# Reading a Binder Interface, One Substitution at a Time

The target is the large ribosomal subunit protein uL10 from Verrucomicrobiota, possibly a single domain of it.

Target sequence: MRPEKKYLVEEARNRLSASDFLFLVNFTGVTVSDVAAFRAALAAVGAQYHVIKNSILEIAAKELNLPDISSALAGPTGVISGGSDAAAVAKAVSEFFKTRENSEIKLGIFDEKVISKEEVIHLGSLPSLPEMRAKLLSLINTPASQLVRVVFMRVEKLEGGDAPAAEQA

Starting binder, 64 residues: SEEREKAAKAVLEYFKMLYYRMGMSKEDIKKEYEELREDVIEYLGDNAEDSLYILDQQYEKFLQ

The two are predicted to dock like this:
Amino acid sequence: MRPEKKYLVEEARNRLSASDFLFLVNFTGVTVSDVAAFRAALAAVGAQYHVIKNSILEIAAKELNLPDISSALAGPTGVISGGSDAAAVAKAVSEFFKTRENSEIKLGIFDEKVISKEEVIHLGSLPSLPEMRAKLLSLINTPASQLVRVVFMRVEKLEGGDAPAAEQA
Amino acid sequence: SEEREKAAKAVLEYFKMLYYRMGMSKEDIKKEYEELREDVIEYLGDNAEDSLYILDQQYEKFLQ
């Protein structure tokens, strides 16, 4: 492998491993001002956007033992990676591409599994903890509310900071 | 019913939120499911059966 290609592959590997998730997009027709707005939206959620040549991306993905992304390696590819909240990043990505005609989400990877374009959009629609609380409150006032009231009590415990994940400390 | 479907959807979204947004492991979410299941039995008593069915189904969907 040529030295300059080794460098590009190493950079791609660093981007692909920055978080437990990433998203691949087709950016055909995206303007410079659009990219600036997109980068700002991603930065707000701790994520980054990088254009990576498909041949480099393929090598880097294989070296990291990522699932097969060959179906996404047609046309120009942008990579979104980084951040801790995959749903927040997916929301920013989905909203940017929602109104685009010639560009689209290709796929995502979460926890070493490929997720489809439709699944990425759904991931972006997941509520935050405050949004879950509001949704559950609205549902408590319906006749089928018994289960929802119990889930709401669990959400209140999480808002109090007693999440089960804290036990790992 | 539509209300039953909304409740089921909210339960599934709760587990997904724990996993995808709060970063809880699948093992910790299993513990949360078990505690939630116990709370449903305790709080709803004789009326728990339908709610447990919905809860169990949505947890299984989350694992898929």

Every structure and every verdict on binding below comes from a computer model's judgement of the interface, not from a laboratory measurement, so whether any of these designs really binds is unknown.

## The middle of helix 1

The starting design serves as the first reference. Would a binder carrying E13R, which swaps glutamate for arginine midway along helix 1, be expected to hold the target more tightly or more loosely than that reference?

More loosely, according to the prediction, so the reference stays. In the reference, the binder's Glu13 rests against the target's Pro127 and forms a salt bridge with the target's Lys135. The model cannot place Arg13 reliably, so its new contacts are unreadable. The likely reason is charge: arginine is positive, like Lys135, and cannot replace the attraction that glutamate offers.

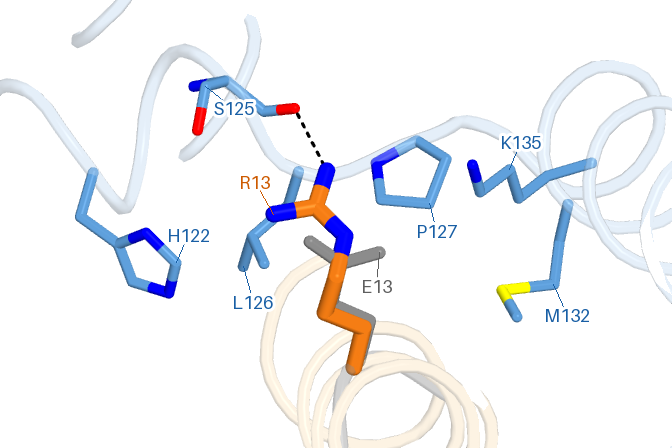
Close-up of E13R, with the old side chain in gray, the new one in orange and target residues including Pro127 and Lys135 in blue. Each close-up shows one of several predicted models, with close polar atoms joined by dashes; some don't hold up in repeat predictions, and the text doesn't count them.

Next comes a design with three substitutions: Y14P and M17A in helix 1, and E32V in helix 2. Does the combination bring about stronger predicted binding than the reference has?

No; predicted binding matches the reference, which is kept. Tyr14 starts out packed against the target's Met132, Val151, Val155 and Leu158, and Pro14 keeps only the two valines. Met17 packs on the target's Leu129 and Met132, while Ala17 makes only light contact there and with Leu126. Glu32 gives up its salt bridge with the target's Arg154, and Val32 settles on Leu158 instead. Elsewhere, the binder's Ala7, Ala10 and Val11 pick up contacts with the target's Ala144, Val148 and Val151. Against that, Lys16 loses a hydrogen bond to His122, Tyr20 loses Leu126 and Arg21 loses Pro127. Gains and losses may simply offset each other, but three simultaneous changes cannot be weighed separately.

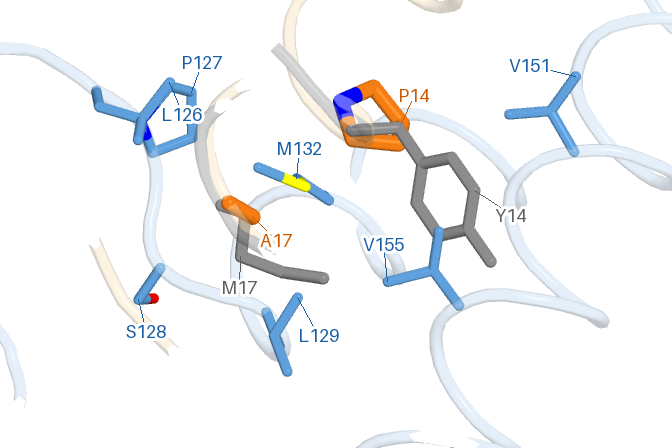
Close-up of Y14P and M17A, with target residues including Leu129, Met132, Val151 and Val155.

Now take R21H, toward the end of helix 1, where arginine gives way to histidine. Into which bin does it go: stronger binder, weaker binder or no change?

Stronger binder, and by a large predicted margin; this design becomes the reference. Arg21 makes a salt bridge with the target's Asp85, packs on Asp85, Ala87, Pro127 and Ser128, and uses its side chain to hydrogen-bond to the backbone of Leu126. His21 keeps all of that packing and adds Ala88 and Leu126. It has a hydrogen bond to Asp85 in place of the salt bridge, and its side chain now reaches the backbone of both Leu126 and Pro127. Nearby, the binder's Met17 gains Ser128, and the backbone of Tyr20 hydrogen-bonds with the backbones of the target's Ala86 and Ala87. The smaller, aromatic histidine probably suits this crowded spot better than a long, flexible arginine.

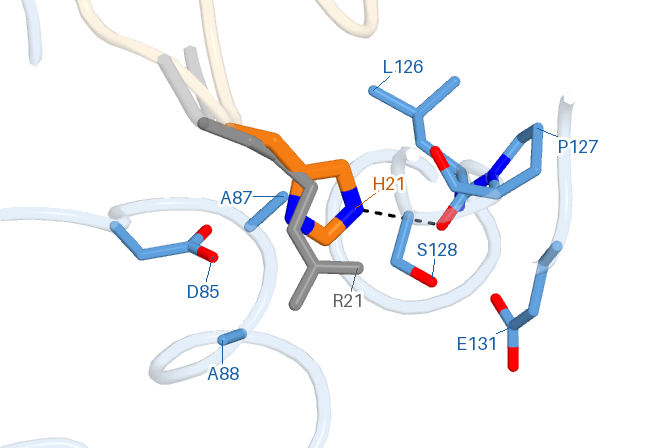
Close-up of R21H, with target residues including Asp85, Ala88, Leu126 and Pro127.

## Helix 1 from its first turn onward

What impact does E3V, at the very start of helix 1, have on the predicted binding strength?

Binding strength is essentially unaffected, and the reference stands. Glu3 only grazes the target's Thr142, Pro143 and Ala144. Val3 packs more firmly, on Pro143, Ala144 and Ser145, yet the prediction does not reward it. Contacts at this position seem to carry little weight.

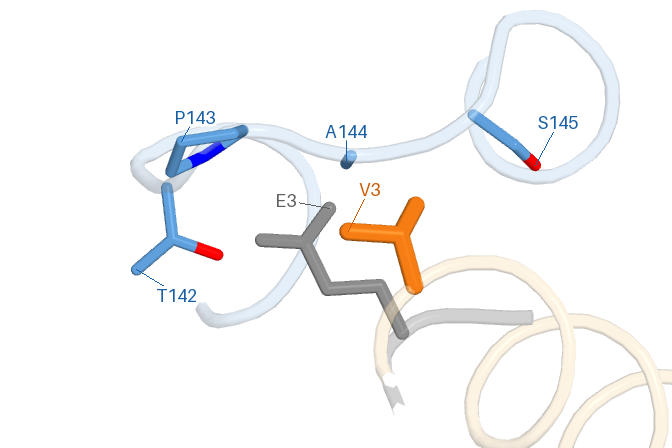
Close-up of E3V, with the target's Thr142, Pro143, Ala144 and Ser145.

Another triple combines E13K and M17L in helix 1 with I54R in helix 3. Would this design be expected to bind more tightly or more loosely than the reference?

Much more loosely, by the model's reckoning, so it is set aside. In the reference, Glu13 pairs with the target's Lys135 and touches Pro127, Met17 packs on Ser128, Leu129 and Met132, and Ile54 packs on Leu147. None of the three replacements can be positioned with any certainty. Lysine at 13 puts a positive charge where one is already facing it, which probably hurts, as with arginine there, but the share owed to each substitution is unknown.

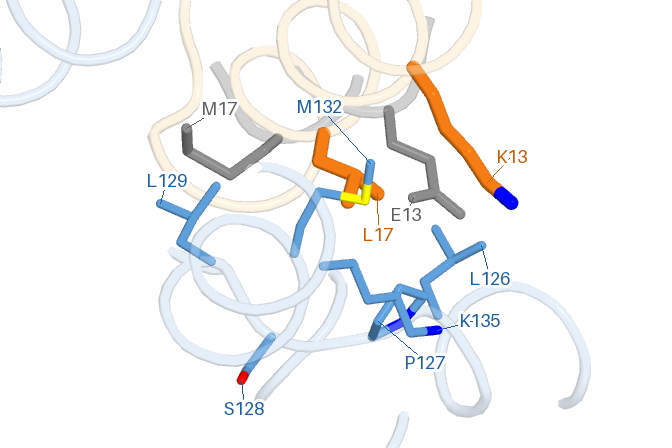
Close-up of M17L and E13K, with target residues including Pro127, Leu129, Met132 and Lys135.

L18K, also in helix 1, trades an oily side chain for a positively charged one. Does it lead to stronger predicted binding than the reference?

No, binding is predicted to weaken, and the reference remains. Leu18 has only a light touch on the target's Leu158, and Lys18 has the same. The differences lie nearby: the binder's Tyr43 gains Val150, while Tyr14 loses Leu158 and Met17 loses Ser128. A charged side chain is probably poor company for an oily leucine.

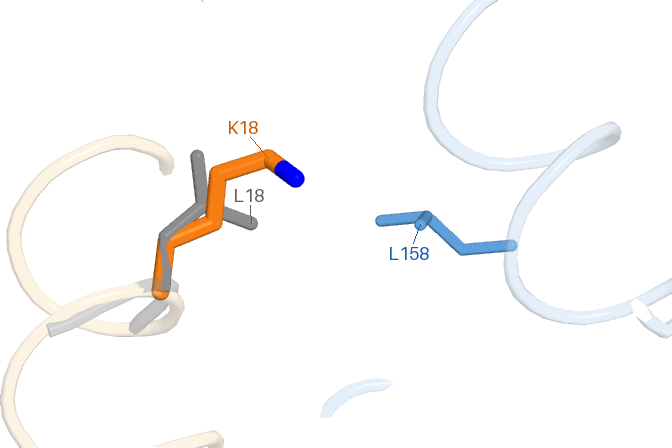
Close-up of L18K, with the target's Leu158.

Consider V11Y, Y14R and M17Y together, all in helix 1. Is the result a stronger binder, a weaker binder or no change?

A much weaker binder, as predicted; nothing is carried forward. The reference has Val11 against the target's Leu147, Tyr14 against Met132, Val151, Val155 and Leu158, and Met17 against Ser128, Leu129 and Met132. The model gives no dependable position for any of the new side chains. Arginine's charge among the mostly oily residues around position 14 is a plausible problem, but the combination does not isolate it.

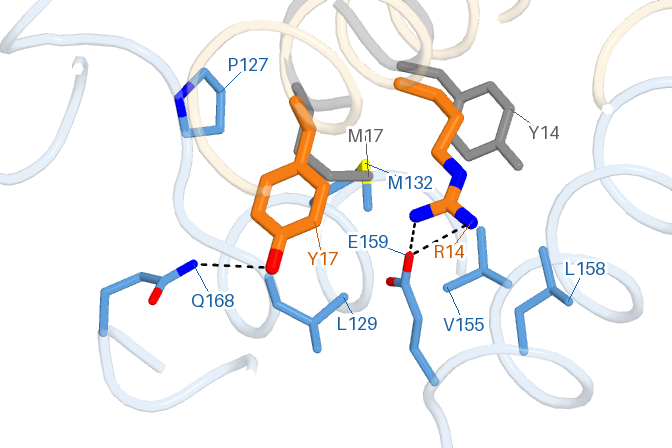
Close-up of Y14R and M17Y, with target residues including Leu129, Met132, Val155 and Leu158.

## The start of helix 2 and the exposed side of helix 1

At the beginning of helix 2, D28Y replaces a small acidic residue with a large aromatic one. What does this do to the predicted binding strength?

It lowers it, and the reference keeps its place. Asp28 has no lasting contact with the target. Tyr28 does find one, packing on the target's Glu167, while the binder's Leu36 loses its contact with Arg154. These contacts do not clearly explain the drop; a new contact is no guarantee of a better prediction.

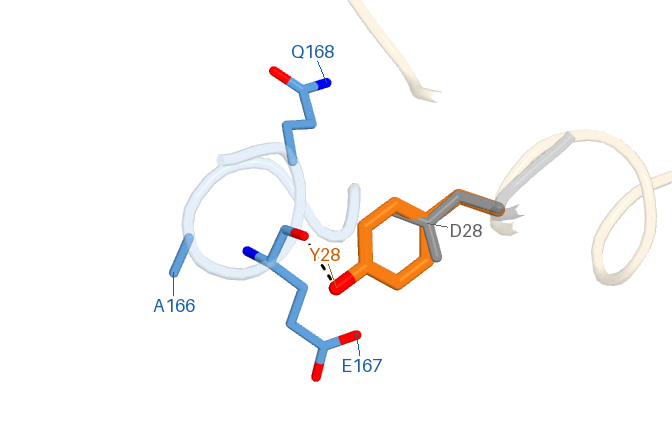
Close-up of D28Y, with the target's Ala166, Glu167 and Gln168.

Back in helix 1, E13I puts an oily, uncharged side chain at position 13. Would this design be expected to grip the target more tightly or more loosely than the reference?

Far more loosely, the model predicts, so Glu13 is retained. Ile13 still packs on the target's Pro127 and adds Met132, but the salt bridge with Lys135 is gone. The binder's Tyr14 also loses Met132, and Met17 loses Ser128. Together with the earlier arginine and lysine designs, this suggests that position 13 needs a negative charge, not merely the absence of a positive one.

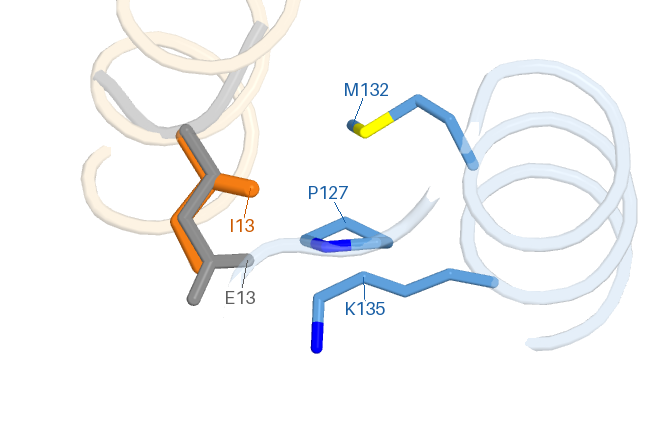
Close-up of E13I, with the target's Pro127, Met132 and Lys135.

Y19K, further along the same helix, exchanges an aromatic residue for a positively charged one. Does stronger predicted binding follow?

No; predicted binding falls sharply, and the reference is unchanged. Tyr19 packs on the target's Phe110 and Asp111 and hydrogen-bonds to Asp111. Lys19 still packs on Phe110 and forms a salt bridge with Asp111, which looks respectable on paper. The likeliest shortfall is the lost aromatic ring beside Phe110, which the new charge pairing does not appear to repay.

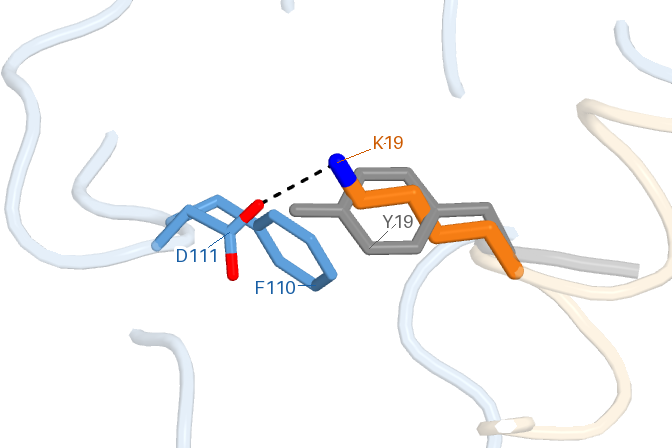
Close-up of Y19K, with the target's Phe110 and Asp111.

A10L enlarges a small residue in the first half of helix 1. Which bin does it belong in: stronger, weaker or unchanged?

Weaker, by prediction, so alanine stays. Ala10 lightly touches the target's Met132, Leu136 and Leu139, whereas Leu10 packs properly on Lys135 and Leu139. The binder's Leu44 also gains Val150, but both Tyr14 and Met17 lose Met132. The extra bulk probably disturbs neighbors that were already well placed.

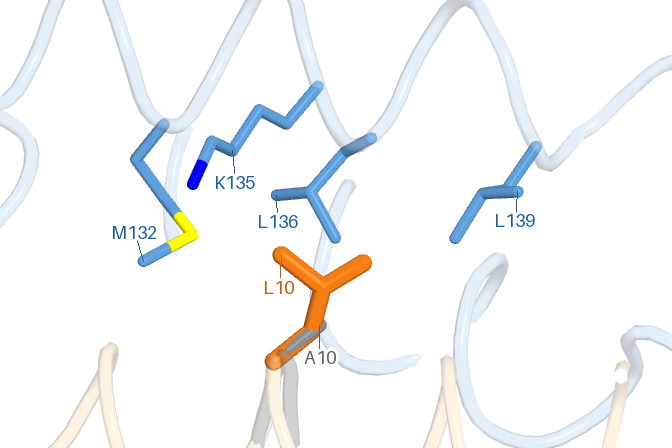
Close-up of A10L, with the target's Met132, Lys135, Leu136 and Leu139.

## Helix 2 and both ends of helix 1

The next design joins H21G in helix 1 to L36F and L44Q in helix 2. How does this set affect the predicted binding strength?

It cuts it heavily, and the reference holds. His21 loses its hydrogen bonds and most of its packing, leaving Gly21 with faint touches on the target's Ser84, Asp85 and Ala87. Phe36 keeps leucine's contacts with Val150, Val151 and Arg154 and adds Leu147. Gln44 keeps the packing on the target's Gln146 and adds a hydrogen bond to it. Elsewhere, the binder's Tyr14 gains Arg154 but loses Met132, Tyr43 gains Gln146 and Arg149, and Met17 loses Ser128 and Met132. Glycine has no side chain with which to replace histidine's bonds, so position 21 is the likeliest source of the damage, though not a proven one.

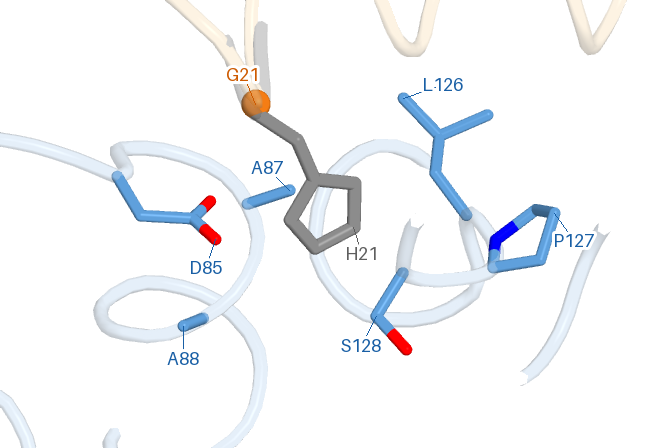
Close-up of H21G, with target residues including Asp85, Ala87, Leu126 and Pro127.

E3D returns to the start of helix 1 and shortens the side chain while keeping its negative charge. Is the design predicted to bind more tightly or more loosely than the reference?

Neither; it is predicted to bind about as well, and the reference is kept. Glu3 touches the target's Thr142, Pro143 and Ala144 lightly, and Asp3 touches only the last two, just as lightly. So small a change to such a loose contact would not be expected to matter much.

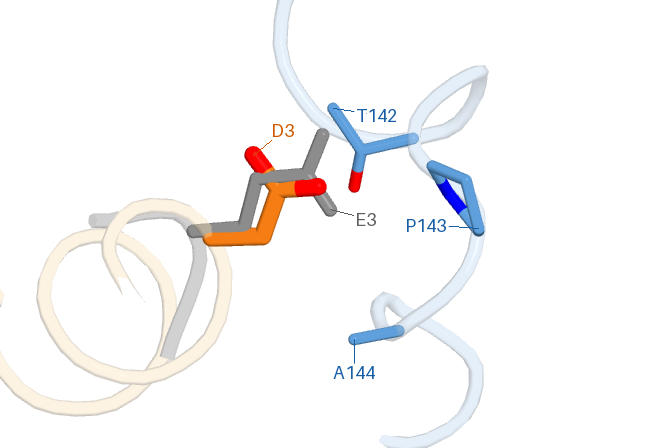
Close-up of E3D, with the target's Thr142, Pro143 and Ala144.

Near the end of helix 1, M22Y replaces a flexible, oily side chain with a larger aromatic one. Does this produce stronger predicted binding?

No, binding is predicted to weaken greatly, and methionine remains. Met22 packs on the target's Leu158, while Tyr22 only skims Leu158 and Leu129. The binder's Tyr14 also loses Met132, and Met17 loses Ser128. Tyrosine's greater bulk and polar hydroxyl probably fit this oily spot less well.

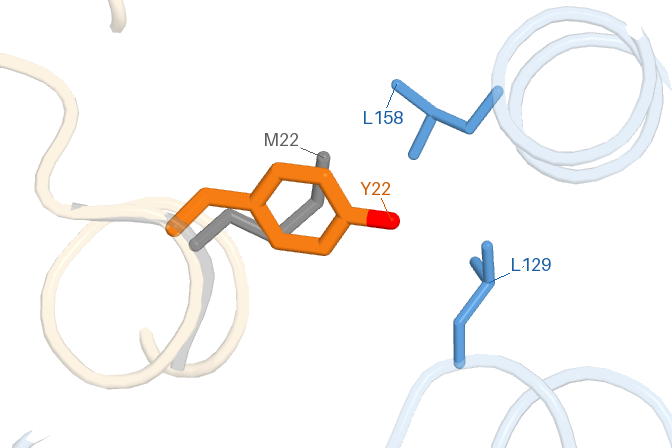
Close-up of M22Y, with the target's Leu129 and Leu158.

Three substitutions arrive together: A7I in helix 1, and D28Q and L44Y in helix 2. Stronger binder, weaker binder or no change?

Stronger binder, by a plain predicted margin, and all three enter the reference. Ala7 barely reaches the target's Val148, whereas Ile7 packs on it. Gln28 has no lasting contact with the target, just like Asp28 before it. Leu44 packs on the target's Gln146; Tyr44 does too, adds Val150, and hydrogen-bonds through its side chain to the backbone of Gln146. Elsewhere, the binder's Glu3 gains a hydrogen bond to Thr142 and Leu55 packs on Leu147, while Leu36 loses Arg154. The larger side chains at 7 and 44 probably help by covering more of the target, but the credit cannot be divided among the three.

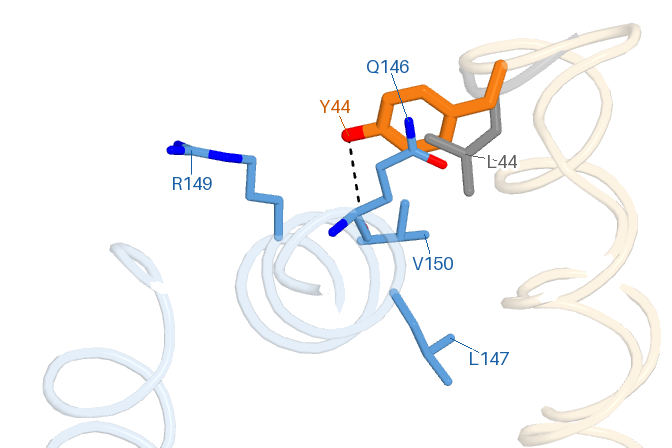
Close-up of L44Y, with the target's Gln146, Leu147, Arg149 and Val150.

## Helix 1 and helix 3

What happens to the predicted binding strength when A10E and E13R in helix 1 are combined with L55F in helix 3?

It decreases by a large margin, and the reference stays as it is. Ala10 makes light contact with the target's Met132, Lys135, Leu136 and Leu139, while Glu10 packs on Lys135 and Leu139. Arg13 keeps Pro127 but loses the salt bridge with Lys135. Phe55 packs on Leu147, as Leu55 does. The binder's Ile7 even gains Leu147, and Leu36 gains Arg154. Losing the negative charge at 13 is again the likeliest cause, although this design does not separate it from the other two changes.

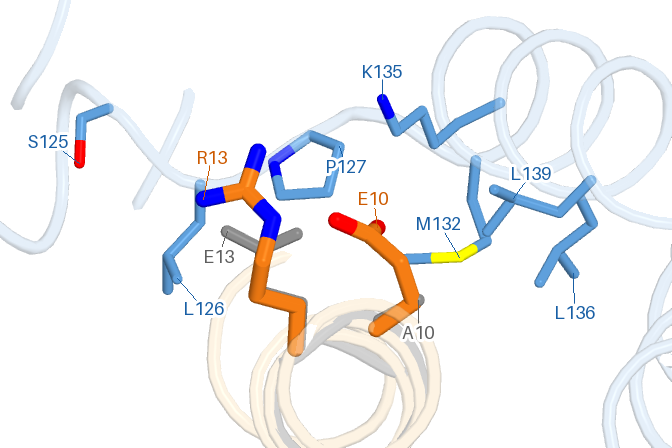
Close-up of A10E and E13R, with target residues including Pro127, Met132, Lys135 and Leu139.

Y14E places a negative charge in the middle of helix 1. Would the binder be expected to hold on more tightly or more loosely than the reference?

Much more loosely, in the model's view, so Tyr14 stays. The tyrosine packs on the target's Met132, Val151, Val155 and Leu158, while Glu14 has no dependable modelled position. A charged side chain is probably ill suited to these oily neighbors; uncharged proline, by contrast, appeared in a triple that held level.

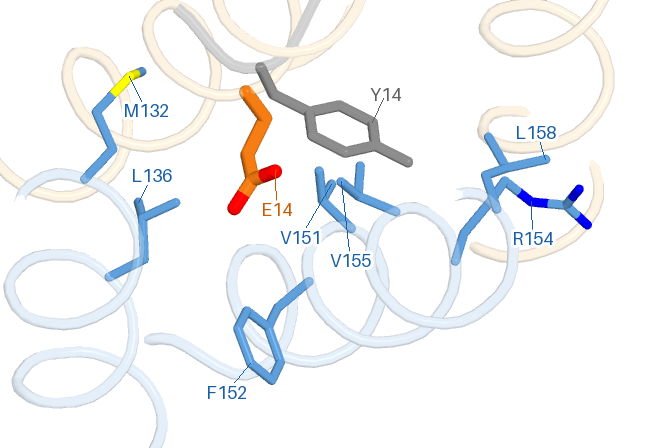
Close-up of Y14E, with target residues including Met132, Val151, Val155 and Leu158.

In helix 3, S51D exchanges a small polar residue for an acidic one. Does stronger predicted binding result?

Yes, plainly stronger binding is predicted, and the substitution joins the reference. Ser51 packs on the target's Leu147. Asp51 keeps that contact and adds a hydrogen bond to Gln146, while the backbone of the binder's Asn47 also hydrogen-bonds to Gln146. In exchange, Glu3 loses its contacts with Thr142. The new polar contacts with Gln146 probably outweigh that loss.

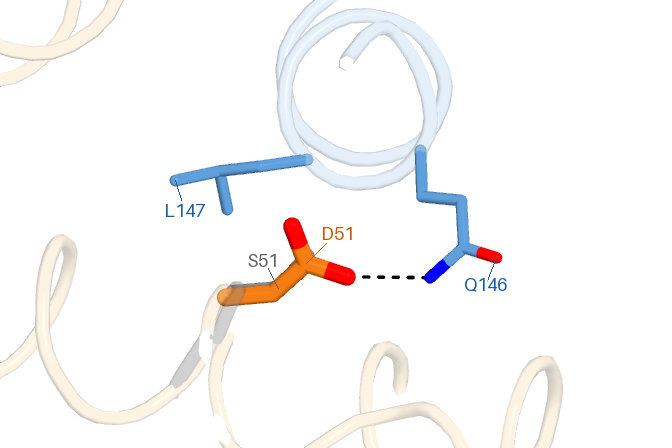
Close-up of S51D, with the target's Gln146 and Leu147.

Also in helix 3, I54T makes an oily side chain smaller and more polar. Does it count as stronger, weaker or unchanged?

Unchanged, by prediction, so isoleucine is kept. Ile54 packs on the target's Leu147, and so does Thr54. That shared contact probably explains the even result.

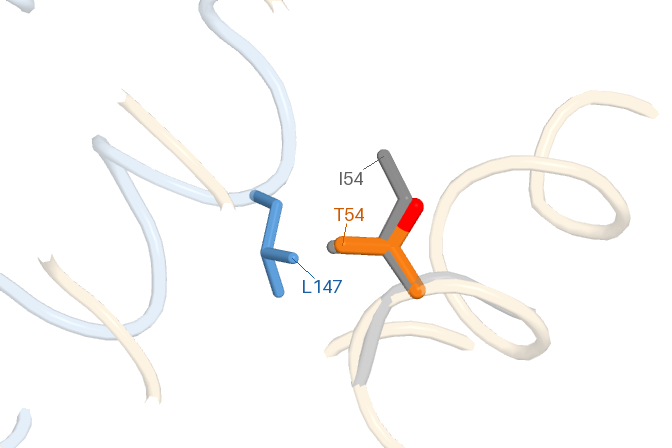
Close-up of I54T, with the target's Leu147.

The best design overall is therefore the reference that took in S51D. It differs from the start by A7I, R21H, D28Q, L44Y and S51D, and is predicted to bind far more strongly.

Final binder: SEEREKIAKAVLEYFKMLYYHMGMSKEQIKKEYEELREDVIEYYGDNAEDDLYILDQQYEKFLQ

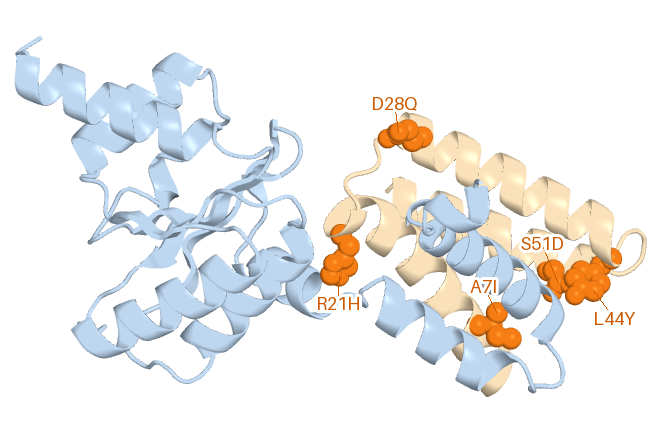
The whole final complex, with the target in pale blue, the binder in pale orange, and side chains that differ from the start as orange spheres.

## What this target wants from a binder

The predictions favor a first helix that carries most of the interface, with each position asking for something specific. Position 13 wants a negative charge facing the target's Lys135: arginine and isoleucine each fare worse alone, and lysine appears in a losing triple. Position 14 favors an uncharged side chain against Met132, Val151, Val155 and Leu158; tyrosine serves well, and glutamate does badly. Position 19 favors an aromatic ring beside Phe110, and position 21 favors histidine, which can bond to Asp85 and to the backbone of Leu126 and Pro127.

Around Leu158, the predictions prefer leucine at 18 to lysine, and methionine at 22 to tyrosine. Position 10 is best left small, since leucine there is predicted to weaken binding. Position 17 stays open, because it was changed only in combinations.

On helices 2 and 3, contacts with the target's Gln146 look worth building. Aspartate at 51 earns its place alone, while tyrosine at 44 shares its credit with isoleucine at 7 and glutamine at 28. Glu32, Glu35 and Asp39 all pair with Arg154 in the final model, but none was tested alone. Positions 3 and 54 tolerate the single changes tried, so they offer some freedom.

The things to avoid are positive charge near Lys135, charged side chains among the oily residues, and added bulk where the fit is already close. A new contact is not enough by itself: tyrosine at 28 and leucine at 10 both gain one, and both are predicted to bind less well.